# Fitting a helical minibinder to a Streptomyces isomerase

The binder covers a patch of helices and loops on an isomerase from Streptomyces, where nonpolar side chains lie among acidic and basic ones. The binder itself has 94 residues and three helices.

Target sequence: MPHAVVDYSDSLTGAFDRRAFALELHVLVAEILDTAIGNCKTRFHRLEESVVGEGTDGRAVVVHVELAIARGRTAQTKSRLTRAVLELVERHTAKAAGLEVHASVDVRDLGEAYTRSVAAL

Starting binder sequence: SEDEEANRGLSYEEKIERNTREFQDQMRLLLAIRQYVIDRGERESAAAGSGEERDRALRDALFMLGLIARAMPATVRRFERNMAAIEASHAARN

Every structure and effect described here is predicted, and none is measured. Each candidate is made from, and compared with, the best design so far. Residues belong to the binder unless labeled as the target's.

## The central helix and its flanks

The first candidate is I33->K + M64->R + R70->H. Initially, I33 rests on target V27, M64 lies against target E24 and V27, and R70 forms a salt bridge with target E31. Our calculations indicate that these mutations strongly disfavor complex formation. No reliable pose emerges, so contacts cannot explain the result, although burying charges near a valine is plausibly costly.

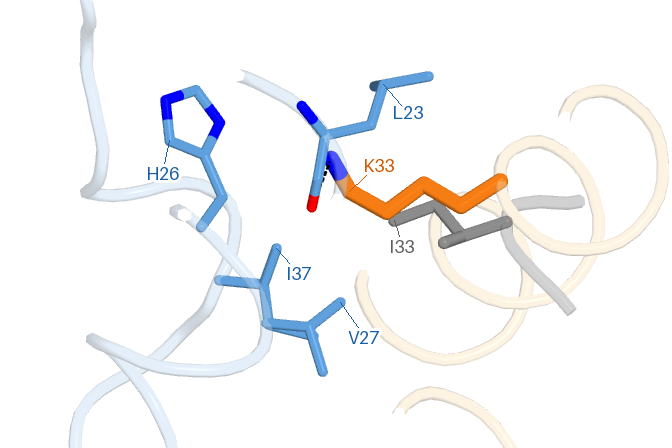
I33->K near target L23, H26, V27 and I37, with the old side chain gray, the new one orange and target residues blue. The close-ups each come from a single predicted structure, whose polar contacts are dashed; the text follows the consensus of the predictions, so the two can differ.

E44->W + F63->E replaces a salt bridge to target K95 and a ring lying on target L28 and R91. In simulations, this variant is predicted to bind about as favorably as the start, which is retained. W44 lies against target H92 and K95, while E63 pairs with target R91. One ion pair may compensate for the other.

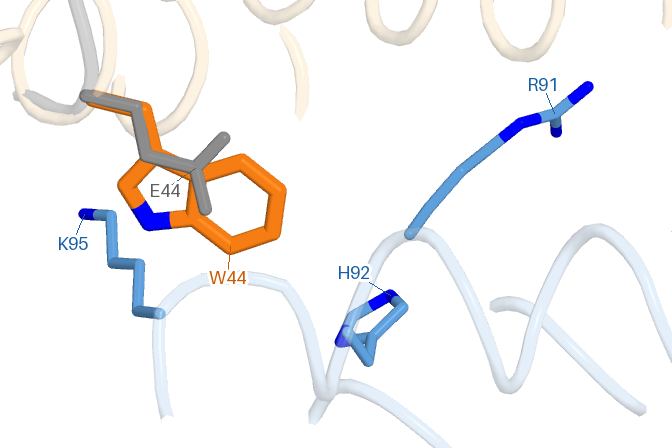
E44->W beside target R91, H92 and K95, with the old binder laid onto the new pose.

In Q26->W + R81->N, the glutamine touches target A36 and I37 and hydrogen-bonds to the latter's backbone, while R81 has no steady partner. With these installed, the binder is expected to prove roughly equivalent, and the start stays. W26 covers target I37 and G38, perhaps offsetting the lost hydrogen bond.

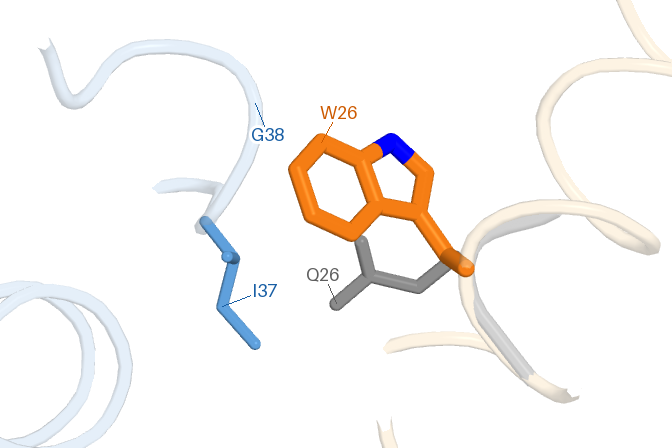
Q26->W beside target I37 and G38, with the old binder laid onto the new pose.

Q26->F + L29->V + R81->K changes the same two residues and also L29, which rests on target I37. Calculations indicate that the set disfavors complex formation. The binder cannot be placed with confidence, leaving the cause unresolved.

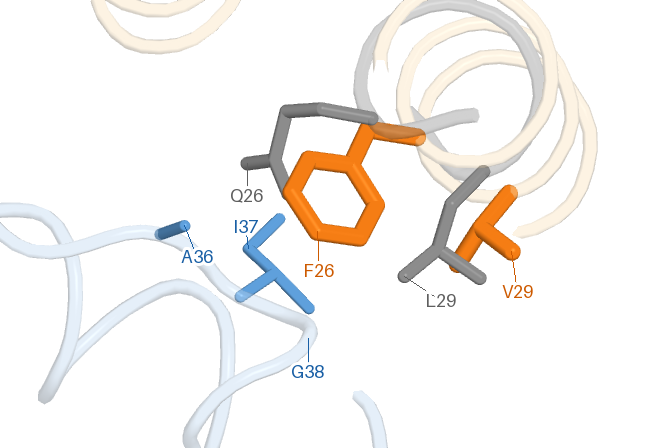
Q26->F + L29->V near target A36, I37 and G38.

Y36->E + R40->K + M64->A alters a ring on target A20, a salt bridge to target E24, and a methionine on target E24 and V27. In simulations, this variant is predicted to bind far more favorably, and it becomes the best design so far. E36 pairs with target R19, K40 lies on target D17 and A20, and A64 still touches target E24. L30 now reaches target V27. The new ion pair and reduced bulk may seat the helices better, but no mutation can be credited alone.

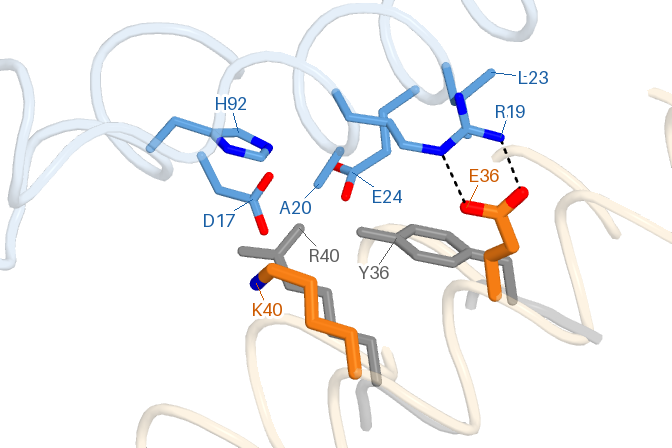
R40->K + Y36->E among target D17, R19, A20, L23, E24 and H92.

## Around the target loop from D34 to G38

Next comes L67->R + R78->H + R81->Y. L67 touches target E24 and L28, R78 hydrogen-bonds to the backbone of target D34, and R81 pairs with that aspartate's side chain. The resulting binder is predicted to prove inferior. R67 gains a salt bridge to target E31, but H78 and Y81 find no steady partners, suggesting that releasing the loop outweighs the gain.

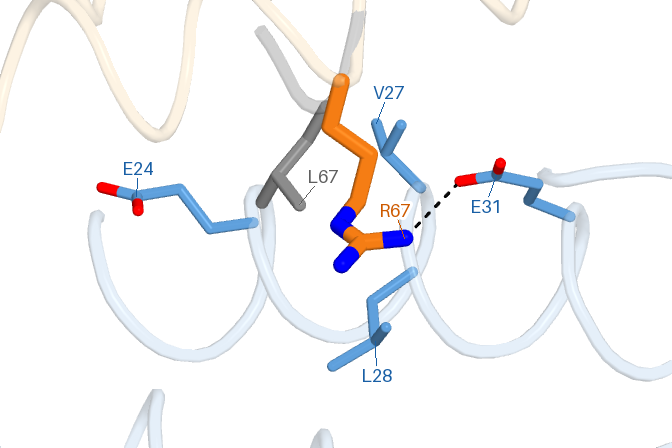
L67->R beside target E24, V27, L28 and E31.

L29->M + R93->E changes a leucine on target I37 and an arginine without lasting contacts. Our calculations indicate that the pair favors complex formation, and both are carried forward. M29 spans target I37 and G38, while E93 remains unengaged. Flexible methionine may follow the loop more closely, though the change in overall charge could also contribute.

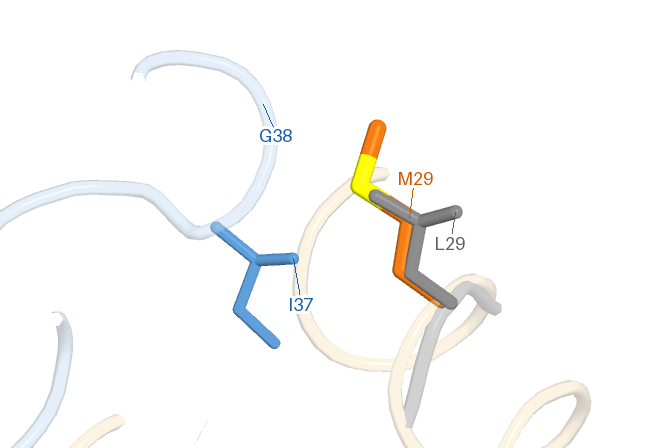
L29->M beside target I37 and G38.

Q26->S + F63->K + R70->K replaces the glutamine bonded to the backbone of target I37, a ring now on target E87 and R91, and the arginine paired with target E31. In simulations, this variant is predicted to bind more favorably, and it becomes the best design so far. S26 only grazes the loop, K63 lies along target R91, and K70 rests on target E31. Elsewhere, E2 gains target A70 and a salt bridge to target R73, and E22 meets target A36. The benefit may therefore come from a resettling of the binder.

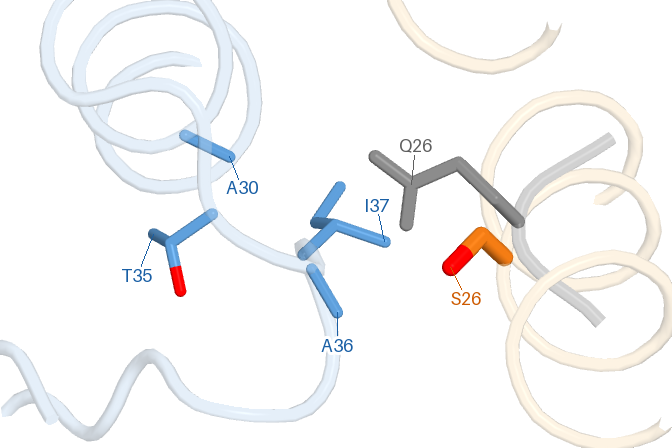
Q26->S near target A30, T35, A36 and I37.

## The charged rim and nonpolar center

In L30->E + E36->L + E44->K, the leucine touches target V27, and the glutamates pair with target R19 and K95, respectively. With these installed, the binder is expected to prove far inferior. Both salt bridges disappear, as does that between D60 and target R91, and E30 lies against target I37. Lost ion pairs and a charge on a nonpolar surface are both likely costs.

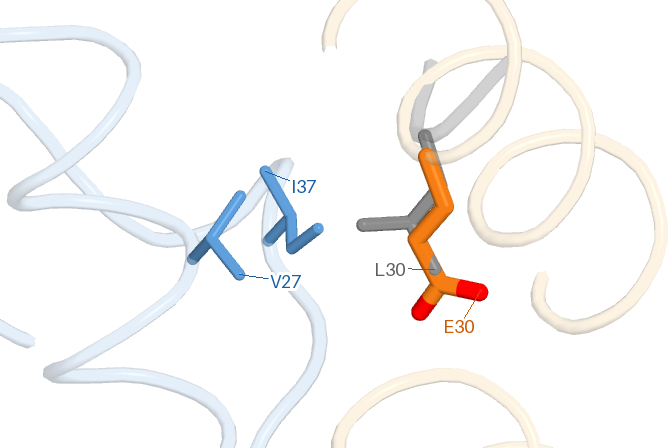
L30->E near target V27 and I37.

K40->H + D60->E + R78->V alters salt bridges to target D17 and R91 and the hydrogen bond to the backbone of target D34. Calculations indicate that the set disfavors complex formation. E60 keeps its bridge, but H40 scarcely reaches target D17, and V78 touches the loop without a hydrogen bond. R81 also loses target D34, so weaker polar anchoring probably contributes.

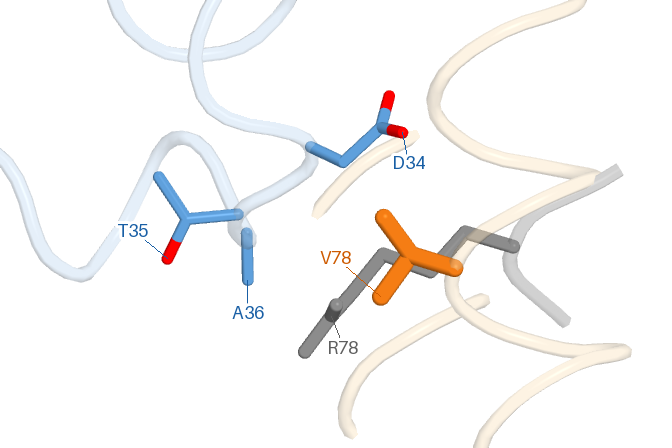
R78->V beside target D34, T35 and A36.

E2->T + L30->V + I68->A shortens a glutamate contacting target M1, T35, A70 and R73, along with two side chains on target V27. In simulations, this variant is predicted to bind far less favorably. T2 keeps only target M1, V30 moves to target I37, and A68 hardly meets target V27. The shorter residues apparently cannot span the same gaps.

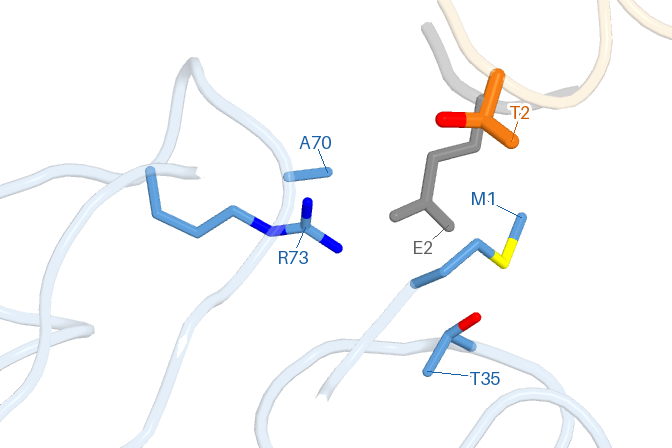
E2->T near target M1, T35, A70 and R73.

E36->T + R78->F replaces the partner of target R19 and the arginine on target D34 and T35. The binder is predicted to prove inferior. T36 touches target L23, and F78 lies along target D34 to A36. This packing seems a poor substitute for a salt bridge and a hydrogen bond.

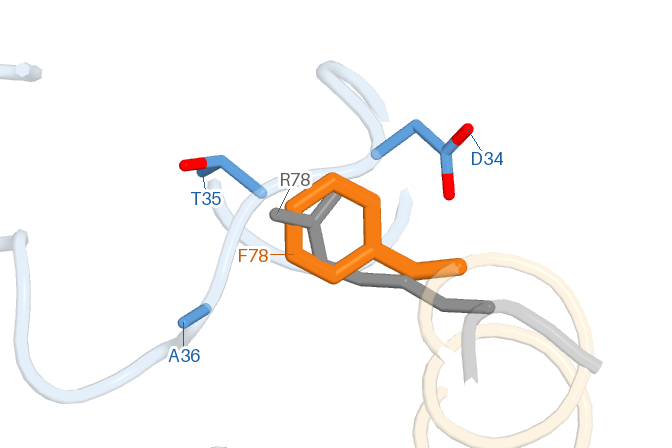
R78->F beside target D34, T35 and A36.

In S26->F + K63->Y + A74->N, the serine skims target A36 and I37, the lysine lies on target R91, and the alanine just reaches target E31. Our calculations indicate that these mutations strongly disfavor complex formation. F26 meets target A36 and Y63 stays on target R91, but E2 loses its hydrogen bonds. Added bulk may displace helix 1, although the earlier tolerance of W26 argues against size alone.

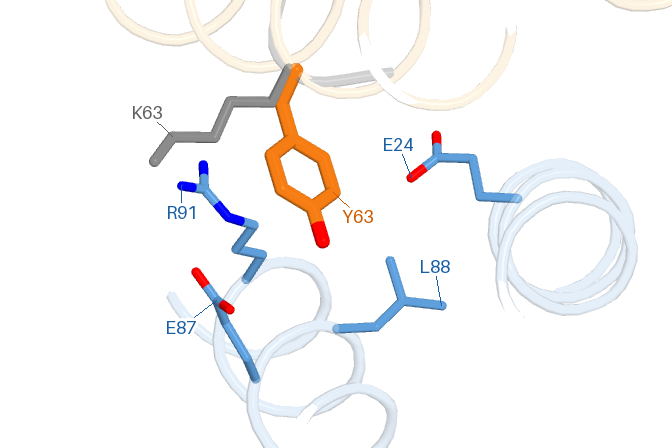
K63->Y among target E24, E87, L88 and R91.

M29->Q + K70->R + H90->N changes the methionine on target I37 and G38, the lysine on target E31, and a histidine with no steady partner. From simulations, this variant is expected to bind far less favorably. R70 pairs with target E31, but Q29 makes only glancing contact, I68 leaves target V27, and D60 loses its salt bridge. A polar amide probably suits the nonpolar end of the loop poorly.

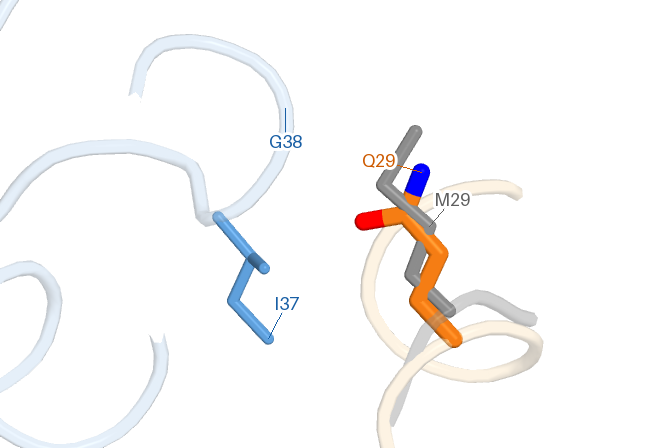
M29->Q beside target I37 and G38.

## Near target R91 and K95

K40->Y + R56->V replaces the lysine paired with target D17 and an arginine resting on target K95. With these installed, the binder is expected to prove inferior. Y40 touches target D17 without an ion pair, V56 has no lasting contact, and D60 loses its bridge to target R91. This edge appears to prefer charged partners.

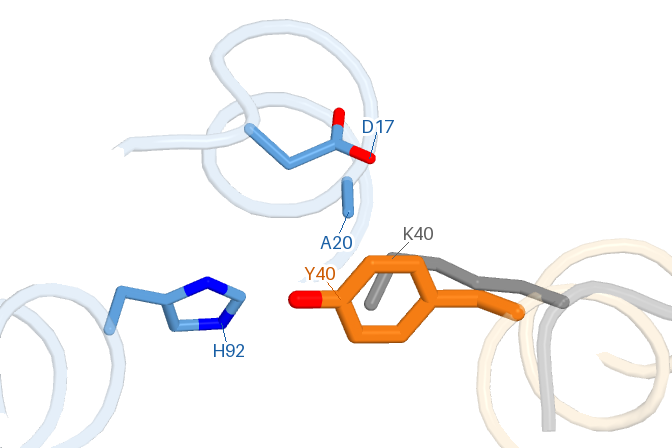
K40->Y near target D17, A20 and H92.

K63->F + K70->R exchanges the lysines lying on target R91 and E31. Calculations indicate that the pair is about neutral toward complex formation, so the lysines stay. F63 covers target E87 and R91, and R70 rests on target E31. This hints that S26 mattered most in the earlier candidate that introduced it with these lysines.

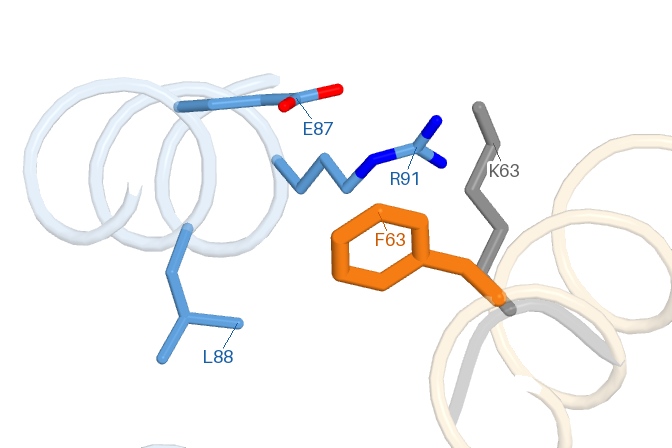
K63->F beside target E87, L88 and R91.

E36->F + K63->F + N82->M alters the partners of target R19 and R91, plus an unengaged asparagine. In simulations, this variant is predicted to bind far less favorably. The pose shifts, F36 merely brushes target L23, and E2 loses target T35, A70 and R73. Since F63 is tolerated in the preceding candidate and M82 makes no steady contact, losing E36 is the likeliest cause.

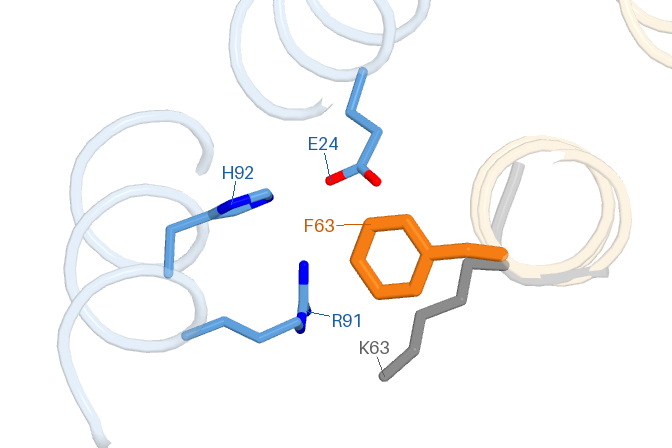
K63->F near target E24, R91 and H92, with the old binder laid onto the new pose.

## Along the target helix from R19 to E31

S26->L + A74->R enlarges two residues in light contact, the first with target A36 and I37 and the second with target E31. The binder is predicted to prove far inferior. L26 meets target A36, while R74 pairs with target E31 and hydrogen-bonds to the backbone of target A30 and T35. However, E2 loses its links to target M1, A70 and R73, suggesting that local gains come at the expense of helix 1.

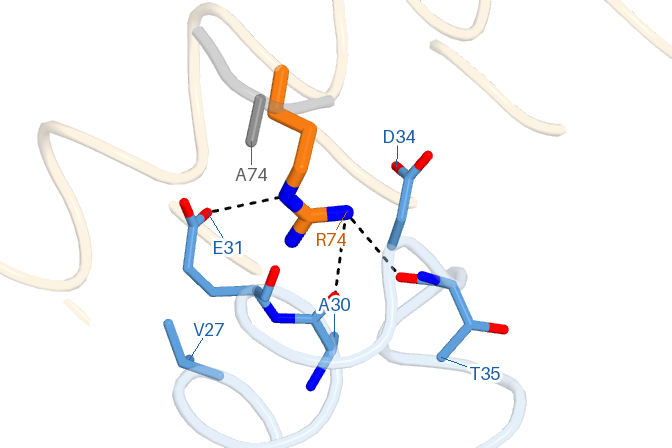
A74->R among target V27, A30, E31, D34 and T35.

In M29->W + I33->M + E36->W, the methionine covers target I37 and G38, the isoleucine touches target L23 and V27, and the glutamate pairs with target R19. Our calculations indicate that the set strongly disfavors complex formation. M33 and W36 spread along the target helix, but W29 loses the loop, and the bridges to target R19 and K95 vanish. Broader packing apparently cannot replace them.

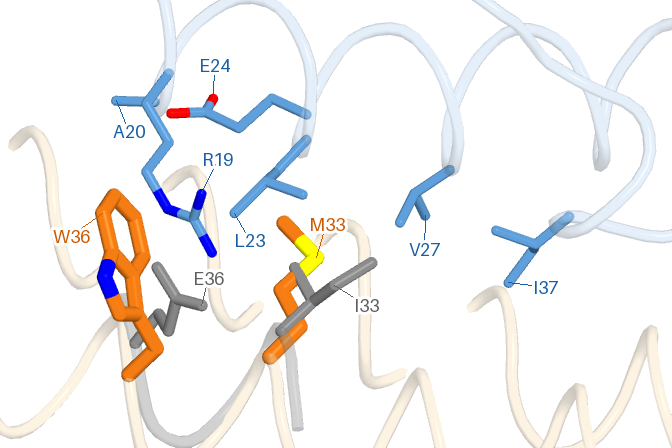
I33->M + E36->W among target R19, A20, L23, E24, V27 and I37.

## The whole interface

The best design overall carries Q26->S + L29->M + Y36->E + R40->K + F63->K + M64->A + R70->K + R93->E. Its interface is modeled with confidence, and it is predicted to bind far more favorably than the start.

Final binder sequence: SEDEEANRGLSYEEKIERNTREFQDSMRMLLAIRQEVIDKGERESAAAGSGEERDRALRDALKALGLIAKAMPATVRRFERNMAAIEASHAAEN

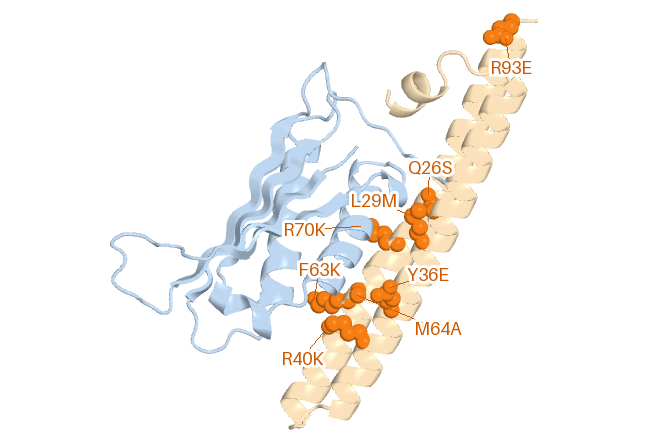
The final complex, with the target pale blue, the binder pale orange and side chains that differ from the start as orange spheres.

The predictions favor a nonpolar center of moderate bulk: methionine at position 29 against target I37 and G38, L30, I33 and I68 around target V27, and a small A64 beside target E24. Around that center, they favor complementary charges. Acidic E2, E36 and D60 meet target R73, R19 and R91, respectively, while K40 pairs with target D17, and R78 and R81 hold target D34. Position 63 accepts lysine or phenylalanine, position 70 lysine or arginine, and serine is the preferred choice at position 26.

Because the mutations come in groups, these assignments remain inferences. The predictions argue against polar or charged residues in the nonpolar center, uncharged replacements at positions 36, 40 and 78, and enlarging positions 26 and 74 together, which accompanies a looser hold by E2.